Client: A glutamate sits on a loop of my target, just past a strand, facing the antibody's VH chain. The target is a halobacterial output domain-containing protein from Halogeometricum, possibly just one domain of it.

Target: MLPASIVSLVAELENVGVTEIPPLASAIDPDALVTLFDKPNASPSVLEFDYAGYRIVIKGDGNVHALEASPVELCNAD

Starting antibody Fv: VH: QVQLQQSGTELVMPGASVKMSCKASGYTFEDFDIHWVKQRPGQGLEWIGSITPLLDRTSHNEKFKGKATLTVDESSSTAYMQLSSLTSEDSAVYFCSRAPRPQPGWGYWGQGTSVTVSS VL: DIVLTQSPAILSVSPGERVSFSCRASQNINNDLHWYQQRTNESPRLIIKYASTLESGIPSRFSGSGSGTDFTLSINSVESEDIADYYCQQTLFWPLTFGGGTKLELK

A model of the two together, with the target as the first chain:
Amino acid sequence: MLPASIVSLVAELENVGVTEIPPLASAIDPDALVTLFDKPNASPSVLEFDYAGYRIVIKGDGNVHALEASPVELCNAD
Amino acid sequence: QVQLQQSGTELVMPGASVKMSCKASGYTFEDFDIHWVKQRPGQGLEWIGSITPLLDRTSHNEKFKGKATLTVDESSSTAYMQLSSLTSEDSAVYFCSRAPRPQPGWGYWGQGTSVTVSS
Amino acid sequence: DIVLTQSPAILSVSPGERVSFSCRASQNINNDLHWYQQRTNESPRLIIKYASTLESGIPSRFSGSGSGTDFTLSINSVESEDIADYYCQQTLFWPLTFGGGTKLELK
Repeated sequence: MLPASIVSLVAELENVGVTEIPPLASAIDPDALVTLFDKPNASPSVLEFDYAGYRIVIKGDGNVHALEASPVELCNAD
Repeated sequence: QVQLQQSGTELVMPGASVKMSCKASGYTFEDFDIHWVKQRPGQGLEWIGSITPLLDRTSHNEKFKGKATLTVDESSSTAYMQLSSLTSEDSAVYFCSRAPRPQPGWGYWGQGTSVTVSS
Repeated sequence: DIVLTQSPAILSVSPGERVSFSCRASQNINNDLHWYQQRTNESPRLIIKYASTLESGIPSRFSGSGSGTDFTLSINSVESEDIADYYCQQTLFWPLTFGGGTKLELK
């Protein structure tokens, strides 16, 4: 299951149990994820979102990657 | 083991271009960003830019826009940086690096590529 | 750009002494600060990530503390192999920036 795969990947990277990381629902709707990737020909080519300090990338084939979180833009000169 | 092997020393003329390589091994190349860092003699470290091989996406320090071009070749697990319009200010050691996990903090570094622009 | 100011520029200590390195950020960077060691003619080596997390394989005499704008790297008993330059780096904001470095030398 795609939502479970995301949570398990992050728990493994953090070397903790799944109950020790934020719930996936706090970052993205898990049911919407399942729906988006339910049909291979209708899946997005890439989906990105932030979760638990990682940049999560899901390719159209459903493979899940956890990348370094992106820095943010500095809005103003100090 | 994770290894980043950089190409050898470059001795170049002002105005020329140089393309250096950073060959990665021991991990899934597309899963980790490659970061490029400049160090001039007697000076500190300066971030040039980063590339995300999975997305073929780059982020540059504005200071190096137009100077440095970052690319990857996934089939050879190699990242490249090309420096253009070389001047003496570009004489430096250039490092590639990677985080040991997809978290900040760059634990794996190449050995550096020394570039000397003749005067 | 975020400026990281490291002080002092040079630390001269005897083996076995405790030493502290200062890094101050021009604005709040949370705990997104990392410390690197660089020995002469070597590549940088990550020693502390996220202000206080010791990288795997780094001796326990190294520690990091701080958050926000003021950060400290400490070595509780300096050994000769610790002679190097030390840099802090922030990764919260583009562009990524390093401090100017502190050189550790033996008396």

Consultant: That is Glu68. Numbering is sequential along each chain; I mark antibody residues VH or VL, and unmarked ones are the target's. All structures and effects here are computed from predicted complexes, not measured.

Client: What does VL Q27M, in CDR-L1, do?

Consultant: Predicted binding is essentially unchanged. The glutamine only grazes Leu74, while methionine rests against it, apparently too peripherally to matter. The starting design stays.

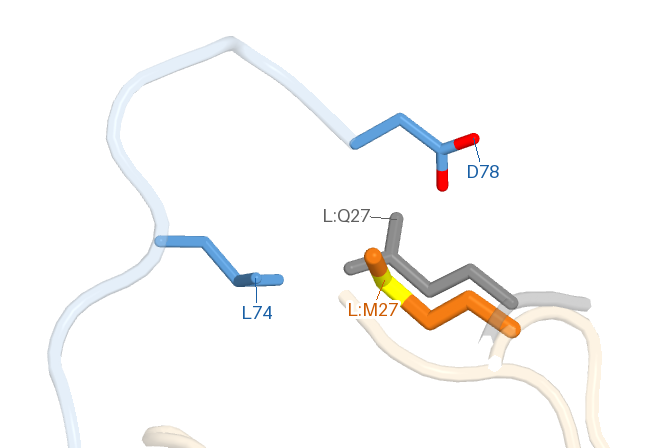
VL Q27M near Leu74 and Asp78, with the old side chain gray, the new one orange and target residues blue. Each close-up shows one of several predicted models, with close polar atoms joined by dashes; the text goes by what most predictions agree on, which may be fewer bonds.

Client: And VH D31G, in CDR-H1?

Consultant: Predicted affinity holds level. Aspartate hydrogen-bonds to His65, whereas glycine merely brushes Ala66 and Leu67, so that bond seems dispensable. The replacement is not kept.

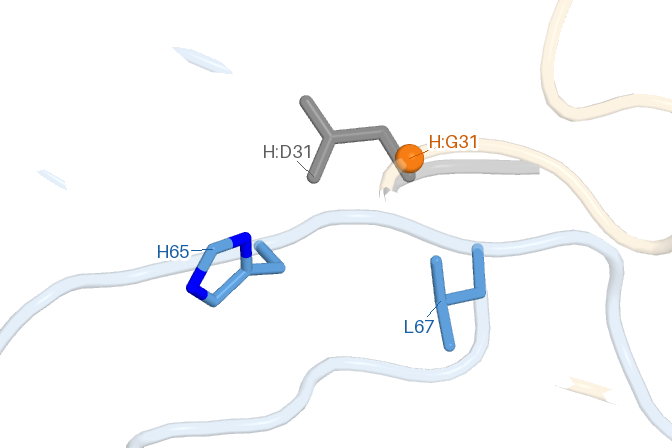
VH D31G with the target's His65 and Leu67.

Client: What about VH L54P with VH R57Y, in CDR-H2?

Consultant: The modelled interface deteriorates sharply, with no reliable placement of the antibody. VH Leu54 normally lies against Val57, His65 and Leu67, and VH Arg57 forms a salt bridge with Glu48. Proline may distort the loop and tyrosine lacks the charge; either could be responsible.

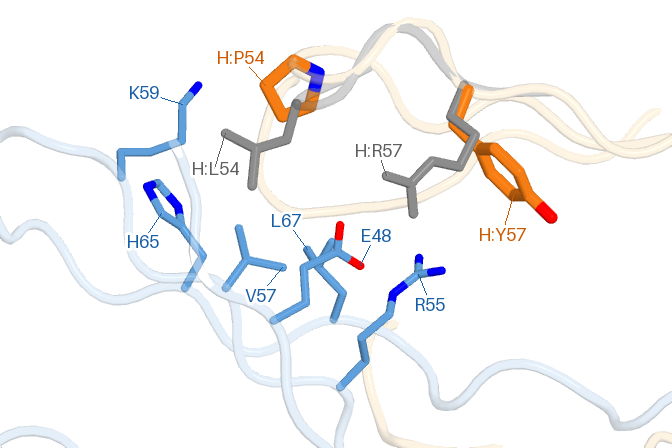
VH L54P and R57Y overlaid on the earlier pose, near Glu48, Arg55, Val57, His65 and Leu67.

Client: How does VH D33N, in CDR-H1, fare?

Consultant: Predicted binding is stronger. Aspartate pairs with Arg55 but sits close to the equally negative Glu68. Neutral asparagine instead hydrogen-bonds to Glu68 and nestles against it. VH Thr52 loses its bond to Arg55, while VH Arg57 is no longer near that like charge. Relieving repulsion probably outweighs the lost salt bridge. This becomes the best design so far.

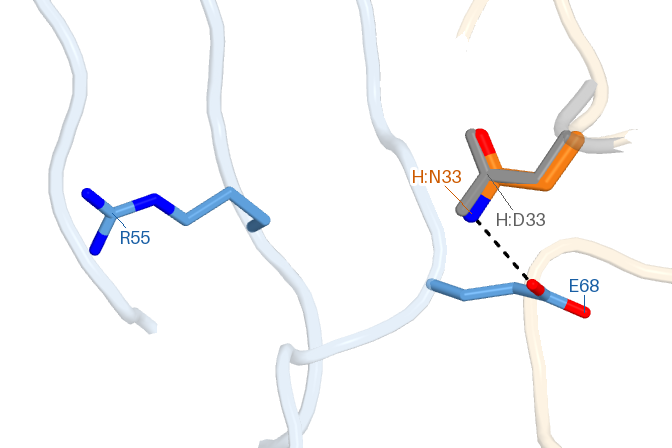
VH D33N with the target's Arg55 and Glu68.

Client: Suppose we add VH P102D and P104R in CDR-H3, plus VL T91L and L96M in CDR-L3?

Consultant: The modelled interface improves, and all four carry forward. VH Pro102's packing against Leu13, Tyr54, Ala66 and Leu67 gives way to a backbone hydrogen bond with Tyr54. VH Arg104 forms a salt bridge with Glu14, where proline had no lasting contact. Both VL positions meet Pro71 much as before. Elsewhere, VH Arg101 pairs with Glu12 and leans on Leu13, and VH Leu54 gains a backbone bond to Lys59. Arginines plausibly suit this acidic helix, but no single replacement can take the credit.

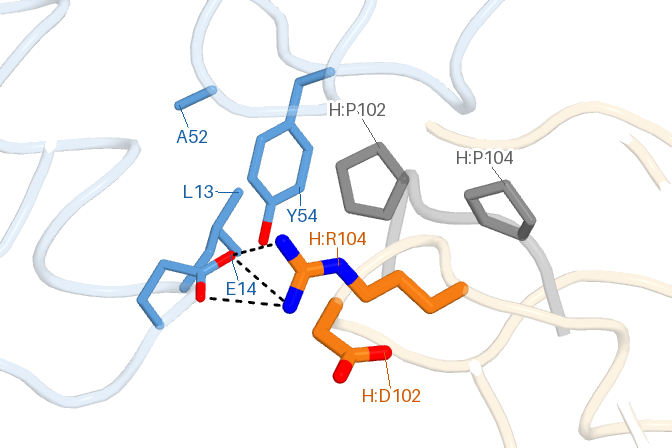
VH P102D and P104R near Leu13, Glu14, Ala52 and Tyr54, with the old binder overlaid on the new pose.

Client: What happens with VL W94L, in CDR-L3?

Consultant: Predicted affinity is about the same. Leucine gives up tryptophan's hydrogen bond to the Pro71 backbone and its packing against Val72, but still touches Pro71 and Glu73 and keeps the main-chain bond with Val72. The large ring appears optional, though the best design so far retains it.

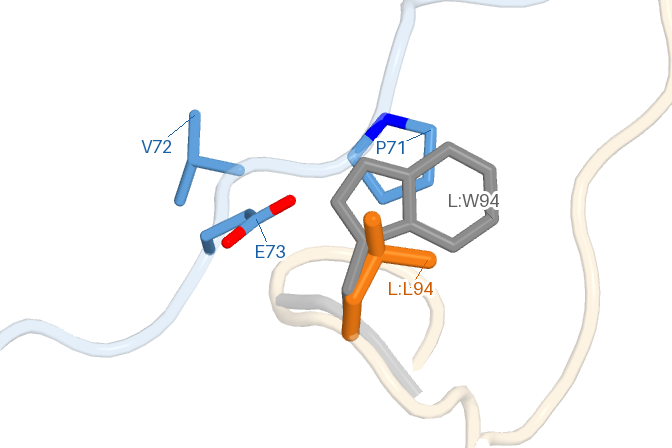
VL W94L with the target's Pro71, Val72 and Glu73.

Client: And VH L55A together with VL F93P?

Consultant: Predicted binding is much weaker, and no trustworthy pose emerges. VH Leu55 ordinarily covers Val57, and VL Phe93 covers Val72 and Leu74. Shrinking both probably strips hydrophobic contact from separate patches, and proline may also bend CDR-L3.

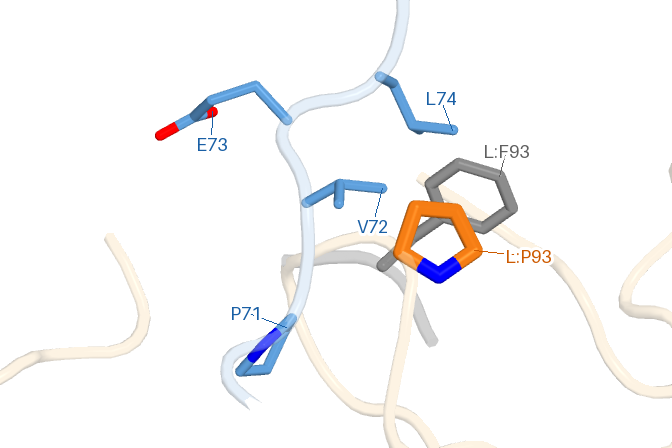
VL F93P overlaid on the earlier pose, beside Pro71, Val72, Glu73 and Leu74.

Client: How about VH L55I with VH R104L?

Consultant: Predicted affinity decreases steeply. Isoleucine meets Val46 instead of Val57, and leucine cannot maintain the salt bridge with Glu14. VH Arg101 also loses Glu12, and VH Gln103 loses its hold on Tyr54 and the Ala66 backbone. A loosened CDR-H3 is a likely cause, though the isoleucine may contribute.

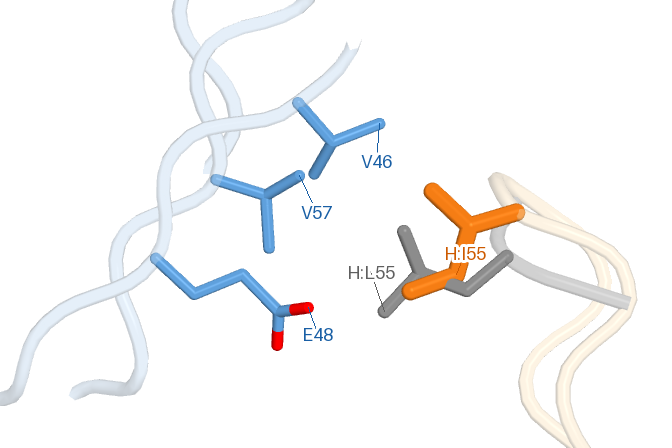
VH L55I with the target's Val46, Glu48 and Val57.

Client: What do VH T52L, L54T, L55D and R57G do together?

Consultant: The modelled interface deteriorates badly, leaving the pose uncertain. VH Thr52 only skims Leu67, but the other replacements remove the leucines over Val57 and the arginine paired with Glu48. Polar side chains presumably suit that hydrophobic strand surface poorly.

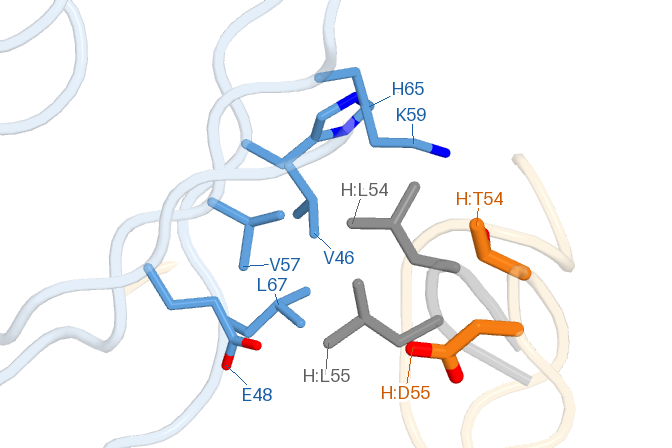
VH L54T and L55D overlaid on the earlier pose, near Val46, Glu48, Val57, Lys59, His65 and Leu67.

Client: And VH D102P with VL N30I, L91T and M96L?

Consultant: Predicted binding is weaker. Three of these restore starting residues, while VL Ile30 makes no steady contact. Proline rests on Tyr54 in place of the backbone bond. VH Arg101 trades Glu12 for Tyr54 and the Ala66 backbone, and VH Arg104 gains a bond to the Ala69 backbone, but VH Leu55 leaves Val57 and VH Ala99 leaves Glu68. Since VH Arg104 is still present, the earlier gain may depend on its companions too.

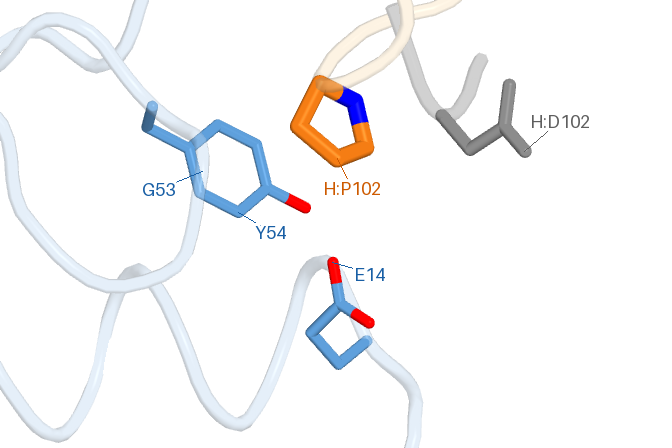
VH D102P near Glu14, Gly53 and Tyr54, with the old binder overlaid on the new pose.

Client: What about VH P100L and Q103R, in CDR-H3?

Consultant: Predicted affinity increases, making this the best design so far. Like glutamine, arginine lies along Tyr54, Leu67 and Glu68 and bonds to the Ala66 backbone, but its packing shifts from Ala66 to Leu13. VH Arg104 gains a hydrogen bond to Tyr54. A longer, positive side chain may suit these acidic surroundings. VH position 100 makes no steady contact either way, yet losing proline could help reshape the loop.

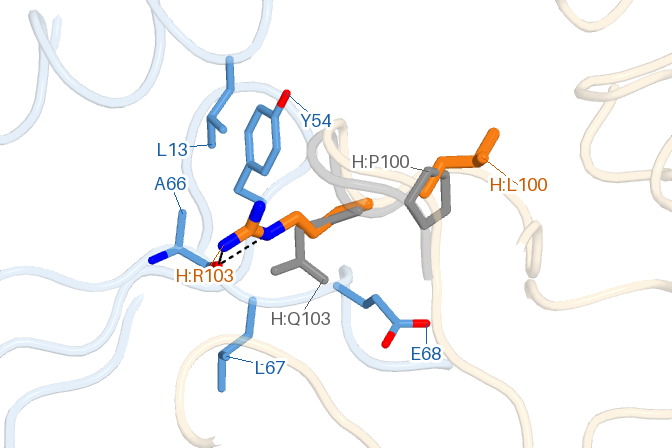
VH Q103R and P100L with the target's Leu13, Tyr54, Ala66, Leu67 and Glu68.

Client: How does the combination VH L54S, A99Y, D102W and R103Y fare?

Consultant: Predicted binding is far weaker, without a dependable pose. Serine removes leucine's bulk over Val57, His65 and Leu67. Three aromatic rings also replace residues fitted around Tyr54 and Glu68, possibly crowding them, though the effects cannot be separated.

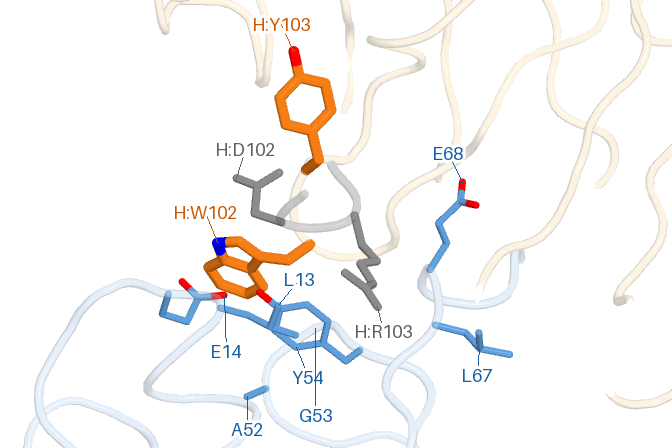
VH R103Y and D102W overlaid on the earlier pose, near Leu13, Glu14, Tyr54, Leu67 and Glu68.

Client: And VH I34M and A99F with VL F93Y and W94Y?

Consultant: The modelled interface deteriorates. VH Met34 makes no steady contact, VH Phe99 still meets Glu68, and VL Tyr93 still covers Val72 and Leu74. VL Tyr94 loses the same contacts that leucine lost there without penalty. VH Asn33 gains packing on Glu68, but VH Trp106 loses its hydrogen bond to it, and VH Arg104 leaves Tyr54. That suggests a disturbed CDR-H3, perhaps from the bulkier phenylalanine.

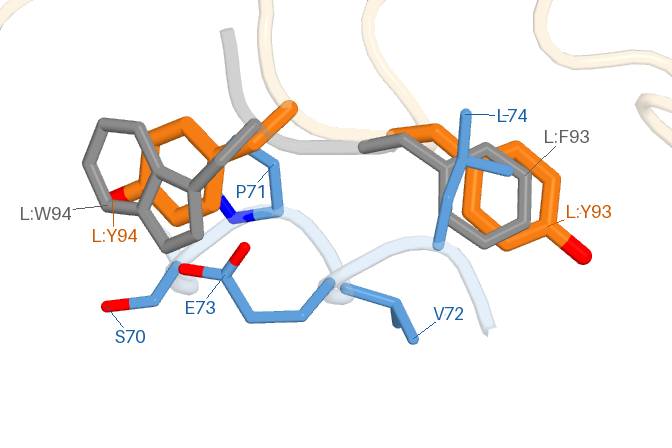
VL W94Y and F93Y beside the target's Ser70, Pro71, Val72, Glu73 and Leu74.

Client: What does VH D31E do?

Consultant: Predicted affinity scarcely moves. The longer acid hydrogen-bonds to His65 just as aspartate does. Given the glycine result, this position looks tolerant, and aspartate stays.

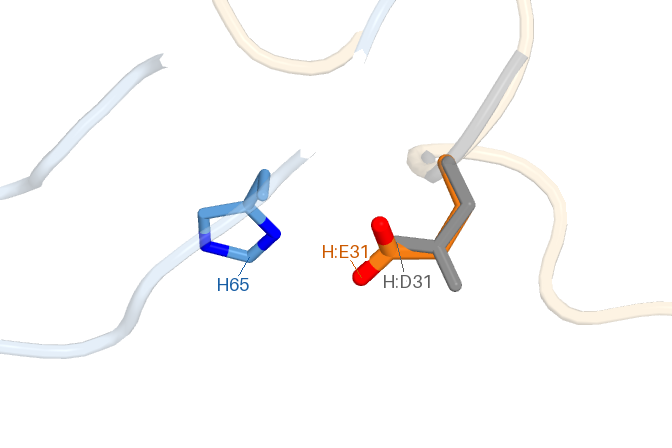
VH D31E with the target's His65.

Client: And VH N33W with VH W106R?

Consultant: Predicted binding is weaker by a wide margin. Both original residues hydrogen-bond to Glu68. The new tryptophan only brushes Leu67, Glu68 and Ser70, and the arginine finds no steady partner despite its charge. VH Ala99 leaves Glu68, and the bonds from VH Asp102 to Tyr54 and VH Arg103 to Ala66 disappear. Fit around Glu68 seems to matter more than simply adding positive charge.

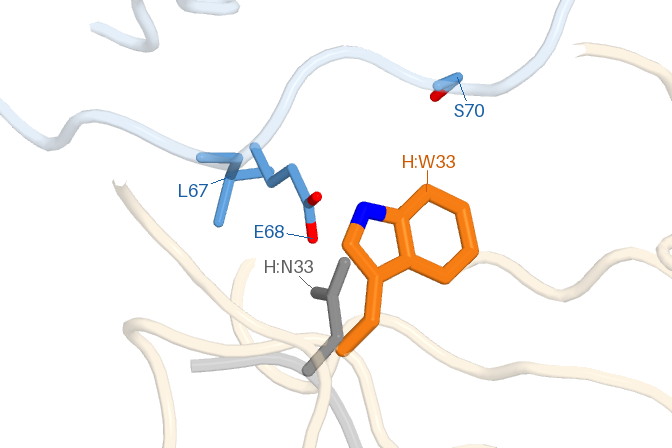
VH N33W with the target's Leu67, Glu68 and Ser70.

Client: Which design is best overall?

Consultant: The one carrying VH D33N, P100L, P102D, Q103R and P104R with VL T91L and L96M. Its predicted binding is far stronger than the starting design's, and its interface is modelled with confidence.

Final design: VH: QVQLQQSGTELVMPGASVKMSCKASGYTFEDFNIHWVKQRPGQGLEWIGSITPLLDRTSHNEKFKGKATLTVDESSSTAYMQLSSLTSEDSAVYFCSRALRDRRGWGYWGQGTSVTVSS VL: DIVLTQSPAILSVSPGERVSFSCRASQNINNDLHWYQQRTNESPRLIIKYASTLESGIPSRFSGSGSGTDFTLSINSVESEDIADYYCQQLLFWPMTFGGGTKLELK

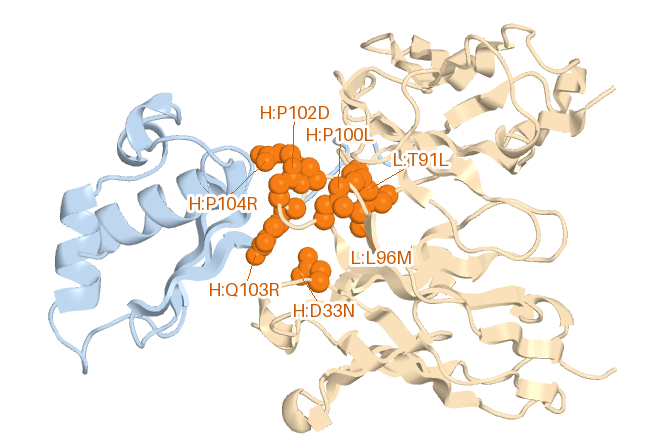
The final complex, with the target pale blue, the binder pale orange and side chains that differ from the start as orange spheres.

Client: So what does this target want from a binder?

Consultant: The predictions favor neutral hydrogen-bond donors around Glu68, namely VH Asn33, His35 and Trp106, with small VH Ala99 alongside. They favor arginines at VH 101, 103 and 104 across Tyr54 and the acidic helix, with VH Asp102 between them. VH Leu54 and Leu55 supply hydrophobic cover for Val57, beside the salt bridge from VH Arg57 to Glu48. CDR-L3 offers main-chain bonds to Val72 and nonpolar contact with Pro71 and Leu74.

VH 31, VL 27 and VL 94 tolerate the single replacements tried. The predictions argue against an acid beside Glu68 and, less certainly because those replacements come in groups, against new bulky rings around it, smaller or polar substitutes for the CDR-H2 leucines, and proline at VH 54 or VL 93.